# Nanobody variants against an archaeal YkgJ family cysteine cluster protein

Target, YkgJ family cysteine cluster protein (possibly a single domain): MILTFDDILRISSLGYDPNDFVIIDEYPRLRNVNGHCVFLDESTNSCLIYEHRPIGCKLYPLIYDPEKNTIKLDDFCPKRNEIPEEEIKRLKRVMVRLLRNIGIL

Starting nanobody, numbered sequentially: EVQLQESGGGLVQAGGSLRLSCAASGRTISTSAAGWFRQAPGKEREFVAEITATGSYTYYADSVKGRFTISRDNAKNTVYLQMNSLKPEDTAVYYCAAAHFFYNIYRYWGQGTQVTVSS

All structures and binding effects described here are computed predictions that await testing in the laboratory.

## 1. S56A

S56A, in the binder's CDR2, is predicted to be tolerated. Serine and alanine both only graze target D25, so the hydroxyl appears to contribute little here. The starting design is kept.

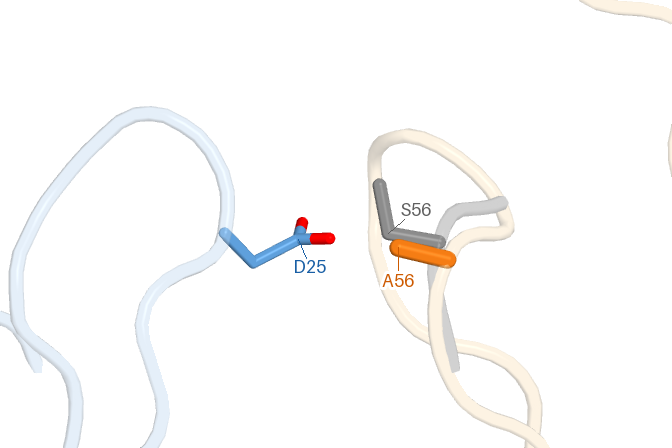
S56A beside target D25, with the old side chain in gray, the new one in orange and target residues in blue. Only one of the repeated predictions is pictured each time, with dashes for its possible hydrogen bonds; the discussion ignores those that don't recur across predictions.

## 2. F102W

With F102W in CDR3, the nanobody is predicted to bind better. Phenylalanine lies against target I2, Y64, M95, L98 and L99 and forms backbone hydrogen bonds with M1 and I2. Tryptophan gives up those bonds but keeps the nonpolar contacts and extends them to target M1, I63 and I102. The larger ring probably fills this hydrophobic pocket more completely. This variant becomes the best design so far.

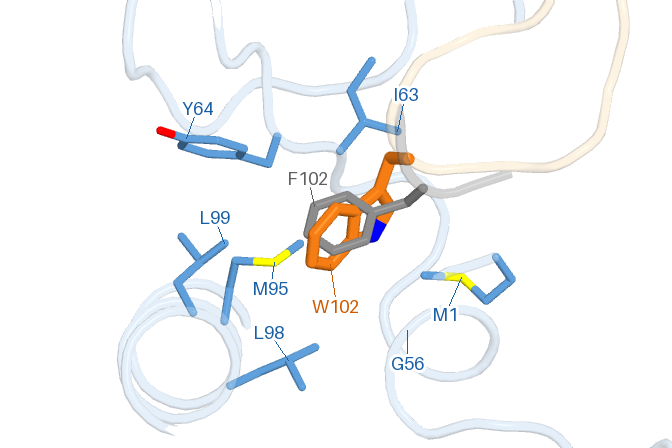
F102W among target M1, G56, I63, Y64, M95, L98 and L99.

## 3. Y106F

The CDR3 edit Y106F is predicted to be harmless. Either ring rests against target G35, suggesting that the tyrosine hydroxyl is dispensable. The edit is not carried forward.

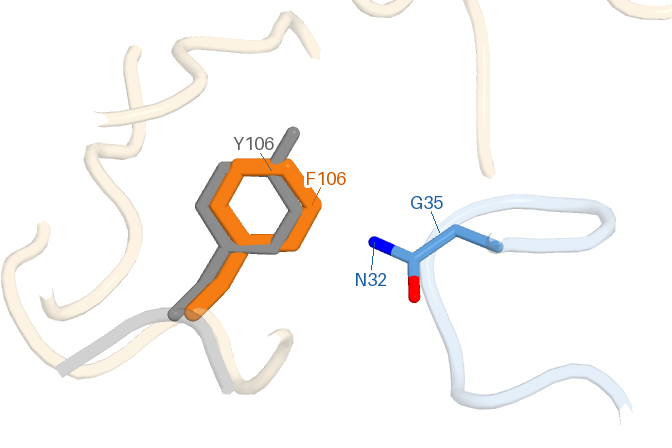
Y106F near target N32 and G35.

## 4. N104Q

N104Q, also in CDR3, leaves predicted binding about the same. Asparagine hydrogen-bonds to the backbone of target M1 and L30. The longer glutamine loses these bonds and touches target R29 instead, perhaps in compensation, while the binder's backbone bond to target N32 persists. N104 is retained.

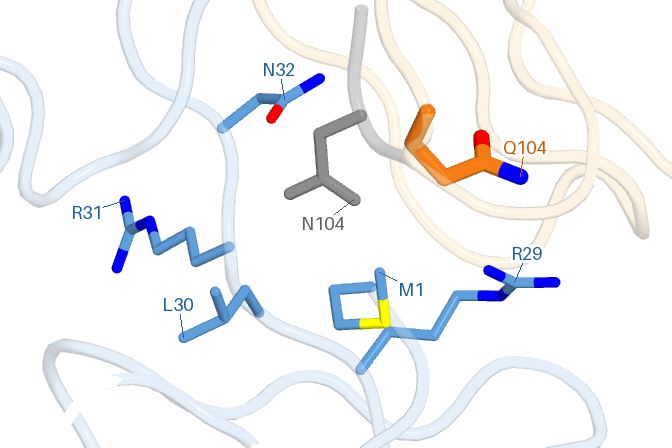
N104Q with target M1, R29, L30, R31 and N32.

## 5. T52S and Y103K

Together, T52S in CDR2 and Y103K in CDR3 are predicted to be advantageous. Serine preserves threonine's hydrogen bond to target D25. Lysine stays against target Y60 and I63 but loses tyrosine's contact with M1 and its hydrogen bonds to the backbone of G56, Y60 and L62.

Elsewhere, binder S56 gains a hydrogen bond to the backbone of target I24, and binder Y57 meets target R31. A better-seated CDR2 could explain the gain, but neither edit can be credited alone. Both enter the best design so far.

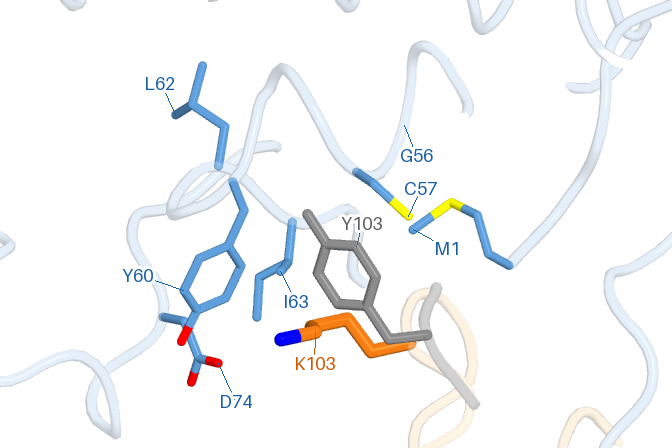
Y103K with target M1, G56, C57, Y60, L62, I63 and D74.

## 6. G55I and Y106N

Combining G55I in CDR2 with Y106N in CDR3 is predicted to be highly damaging. Beforehand, G55 skims target D25 and Y106 lies against target G35; afterwards, the complex cannot be modelled reliably. Branched isoleucine may strain a turn suited to glycine, or asparagine may remove a useful ring contact. Their effects cannot be separated, and both edits are dropped.

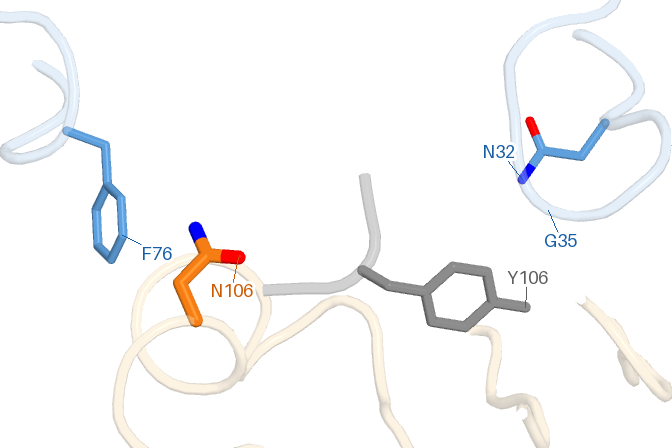
Y106N, laid onto the earlier design's pose, near target N32, G35 and F76.

## 7. Y57H

Y57H in CDR2 is predicted to be neutral. Tyrosine touches target I23 and hydrogen-bonds to R31, whereas the smaller histidine keeps only the I23 contact. Binder Y59 also loses touch with target V33 and N34, so these contacts appear to matter little. Y57 stays.

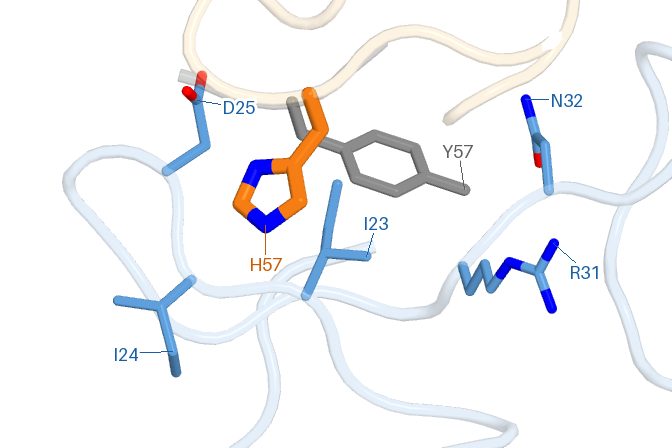
Y57H with target I23, I24, D25, R31 and N32.

## 8. E50L and K103W

A variant carrying E50L in CDR2 and K103W in CDR3 is predicted to bind far worse, and yields no dependable placement on the target. Leucine cannot reproduce the hydrogen bond from E50 to target N32, and tryptophan may be too bulky where lysine meets target Y60 and I63. Either could be responsible, and neither is kept.

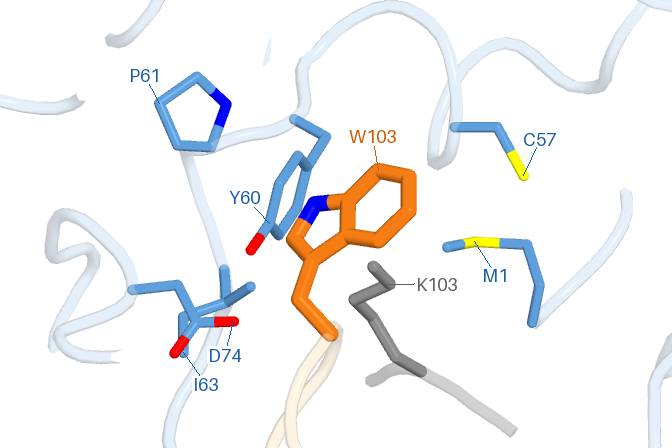
K103W, laid onto the earlier design's pose, with target M1, C57, Y60, P61, I63 and D74.

## 9. R27K

In CDR1, R27K is predicted to be tolerated. Arginine forms salt bridges with target D65 and E67, while lysine retains the charge but merely touches E67. These bridges therefore seem to add little. The best design so far is unchanged.

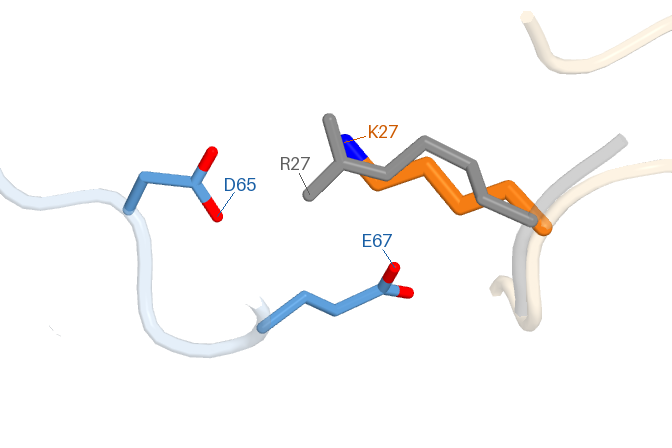
R27K beside target D65 and E67.

## 10. Y57R

Y57R makes no appreciable difference to predicted binding. Arginine abandons tyrosine's contacts with target I23 and R31 and only brushes I24. As with histidine, the result suggests a permissive CDR2 position. Tyrosine is retained.

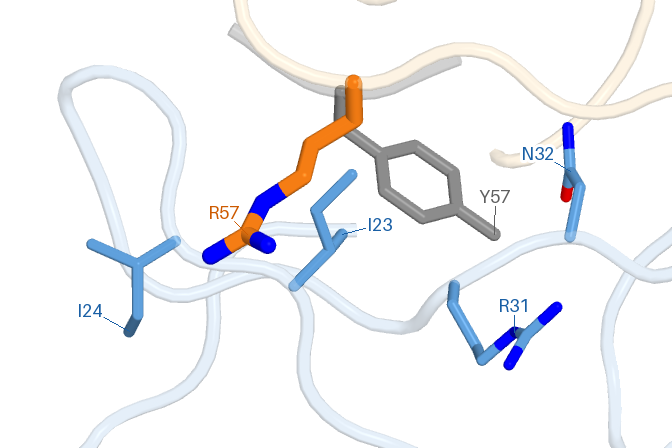
Y57R near target I23, I24, R31 and N32.

## 11. W102L

The CDR3 edit W102L is predicted to be very harmful. Leucine touches target I2, Y64 and M95 and allows a backbone hydrogen bond with I2, but loses tryptophan's reach to M1, G56, I63, L98, L99 and I102. Hydrophobic character alone seems insufficient when the side chain underfills the pocket. The edit is discarded.

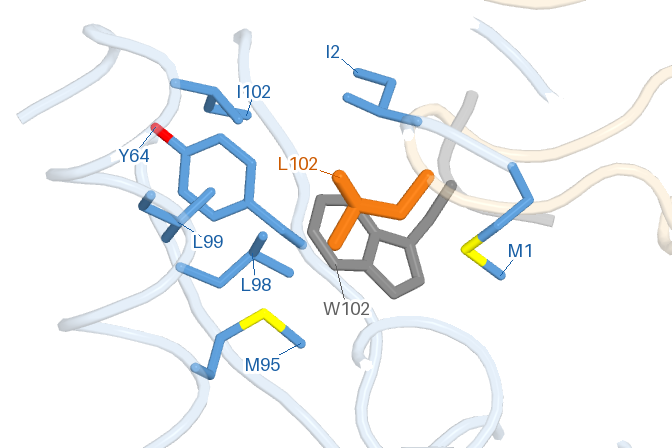
W102L among target M1, I2, Y64, M95, L98, L99 and I102.

## 12. A53K and W102I

With A53K in CDR2 and W102I in CDR3, the nanobody is predicted to bind much worse. Position 53 keeps its backbone hydrogen bond to target D25, and lysine adds a salt bridge to E26. Isoleucine touches target I2, Y64, M95 and L98 but no longer reaches G56, I63, L99 or I102. The leucine result makes an underfilled pocket the likelier cause, although A53K is not tested alone. Neither edit is carried forward.

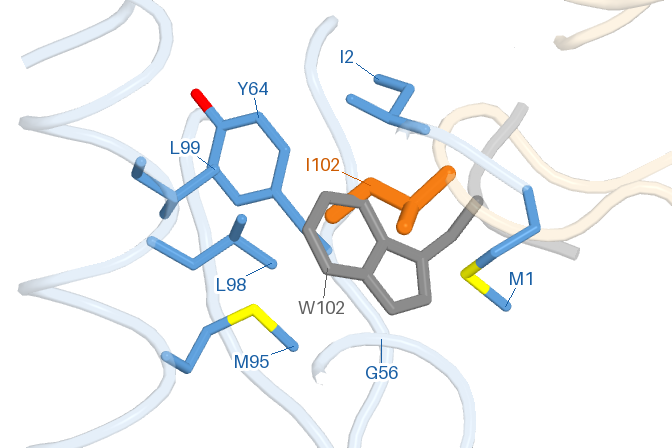
W102I among target M1, I2, G56, Y64, M95, L98 and L99.

## 13. E50L and F101Y

Pairing E50L in CDR2 with F101Y in CDR3 is predicted to be severely damaging. Before the edits, E50 hydrogen-bonds to target N32, and F101 lies against target I2, Y64, P66 and I104. No credible bound structure emerges for the variant. E50L is shared with variant 8, which casts suspicion on losing the polar glutamate without proving it. The pair is dropped.

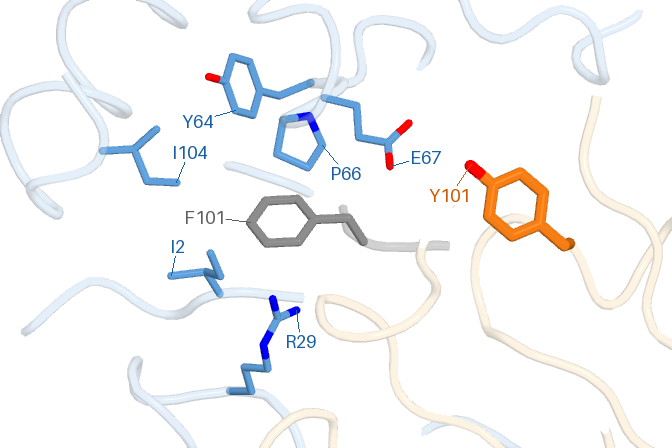
F101Y, laid onto the earlier design's pose, with target I2, R29, Y64, P66, E67 and I104.

## 14. W102F

Reverting the CDR3 tryptophan through W102F is predicted to be strongly harmful. Phenylalanine keeps contact with target M1, G56, M95 and L98 and forms a backbone hydrogen bond with I2, but loses I63, Y64, L99 and I102. Even an aromatic replacement appears too small to span the pocket. W102 remains.

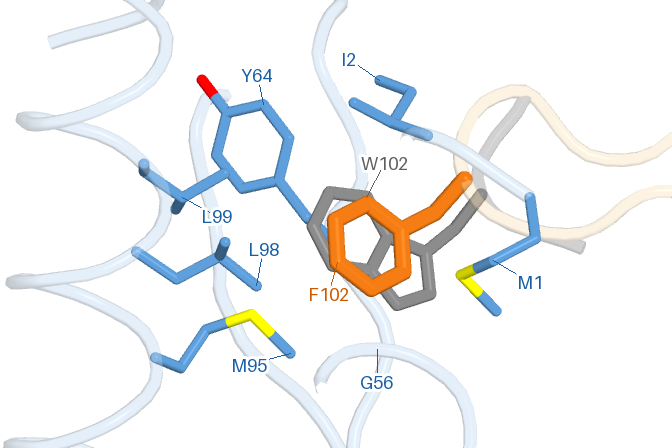
W102F among target M1, I2, G56, Y64, M95, L98 and L99.

## 15. R107W

The variant with R107W in CDR3 is predicted to bind worse. Both side chains touch target F76, but only arginine forms a salt bridge with D74. Binder K103 takes over that bridge, while binder S56 and N104 lose hydrogen bonds to the backbone of target I24 and L30, respectively. The cost may thus reflect a wider disturbance by the bulky ring as well as lost charge. R107 is kept.

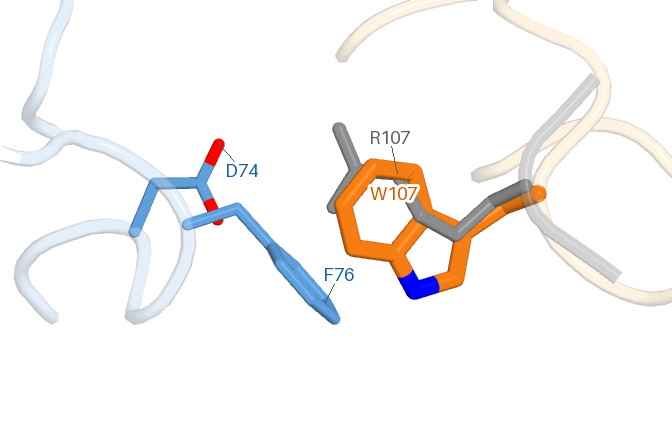
R107W beside target D74 and F76.

## 16. S56N

S56N in CDR2 is predicted to be harmless. Serine now hydrogen-bonds to target D25 and the backbone of I24, whereas asparagine only grazes D25. Binder Y57 shifts from target R31 to take up the I24 bond, which may offset the loss. The edit is not adopted.

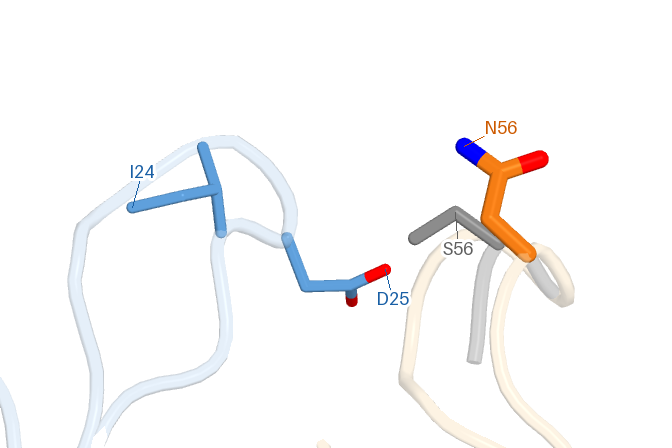
S56N beside target I24 and D25.

## 17. F101Y

On its own, F101Y in CDR3 is predicted to be helpful. The ring keeps contact with target Y64 and P66 and trades I2 and I104 for I63 and D65, while the backbone hydrogen bond to target R29 is lost. Binder H100 gains a hydrogen bond to target D74 as binder R107 loses its salt bridge there.

The hydroxyl has no evident hydrogen-bond partner, so the benefit may come from resettling the loop. The result also implicates E50L in the predicted damage of variant 13. This variant becomes the best design so far.

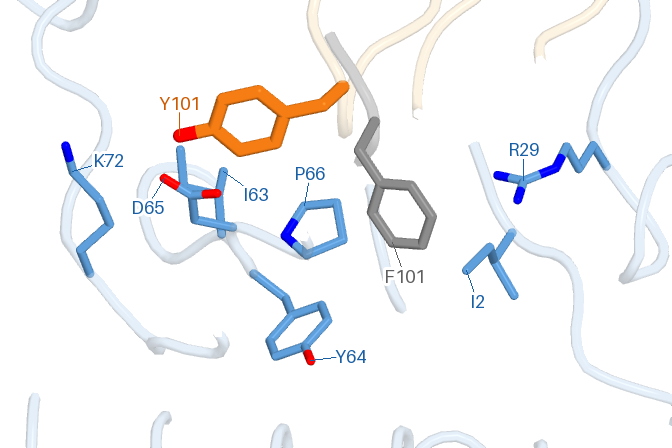
F101Y with target I2, R29, I63, Y64, D65, P66 and K72.

## 18. T54S and W102F

T54S in CDR2 together with W102F in CDR3 is predicted to bind far worse. Serine preserves the hydrogen bonds to target D25 but loses threonine's close fit against D25 and E26. Phenylalanine retains much of the hydrophobic contact, yet loses target I63 and tryptophan's hydrogen bond to the backbone of target G56. Binder H100 also parts from target D74. Variant 14 suggests that W102F could suffice for the drop, leaving the effect of T54S unknown. Neither edit is kept.

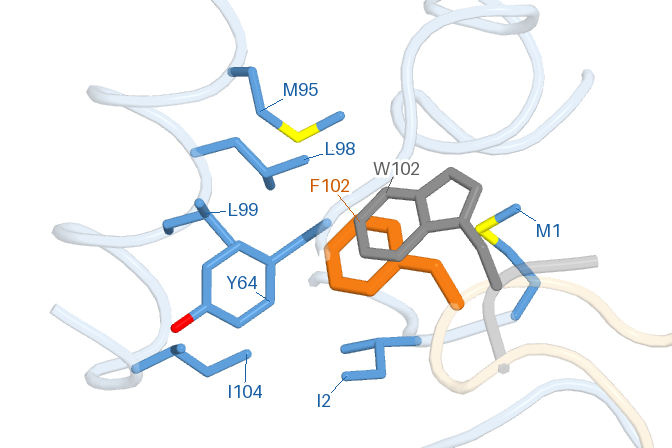
W102F among target M1, I2, Y64, M95, L98, L99 and I104.

## The final design and what the predictions favor

The best design overall is variant 17, which carries T52S, F101Y, F102W and Y103K and is predicted to bind far better than the starting nanobody.

Final sequence: EVQLQESGGGLVQAGGSLRLSCAASGRTISTSAAGWFRQAPGKEREFVAEISATGSYTYYADSVKGRFTISRDNAKNTVYLQMNSLKPEDTAVYYCAAAHYWKNIYRYWGQGTQVTVSS

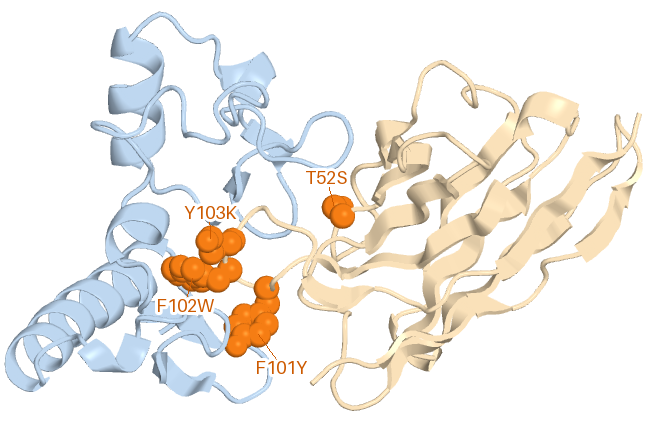
The final complex, with the target in pale blue, the binder in pale orange and side chains that differ from the start as orange spheres.

The predictions most clearly favor tryptophan at binder position 102, filling the pocket formed by target M1, G56, I63, Y64, M95 and L98. Beside it, they prefer tyrosine to phenylalanine at binder position 101, against target I63 to P66. Lysine at 103 and serine at 52 are supported only as a pair.

Polar contacts complete the modelled interface. Binder S52, T54 and the backbone of A53 hydrogen-bond to target D25, and binder E50 to target N32. Near target D74 and F76, arginine is favored over tryptophan at binder position 107. Binder positions 27, 56, 57, 104 and 106 accept the single substitutions tried, without predicted gain.

Above all, the predictions argue against smaller side chains at 102 and, less directly, leucine at 50. G55I with Y106N is also disfavored, while K103W remains unresolved because it appears only alongside E50L.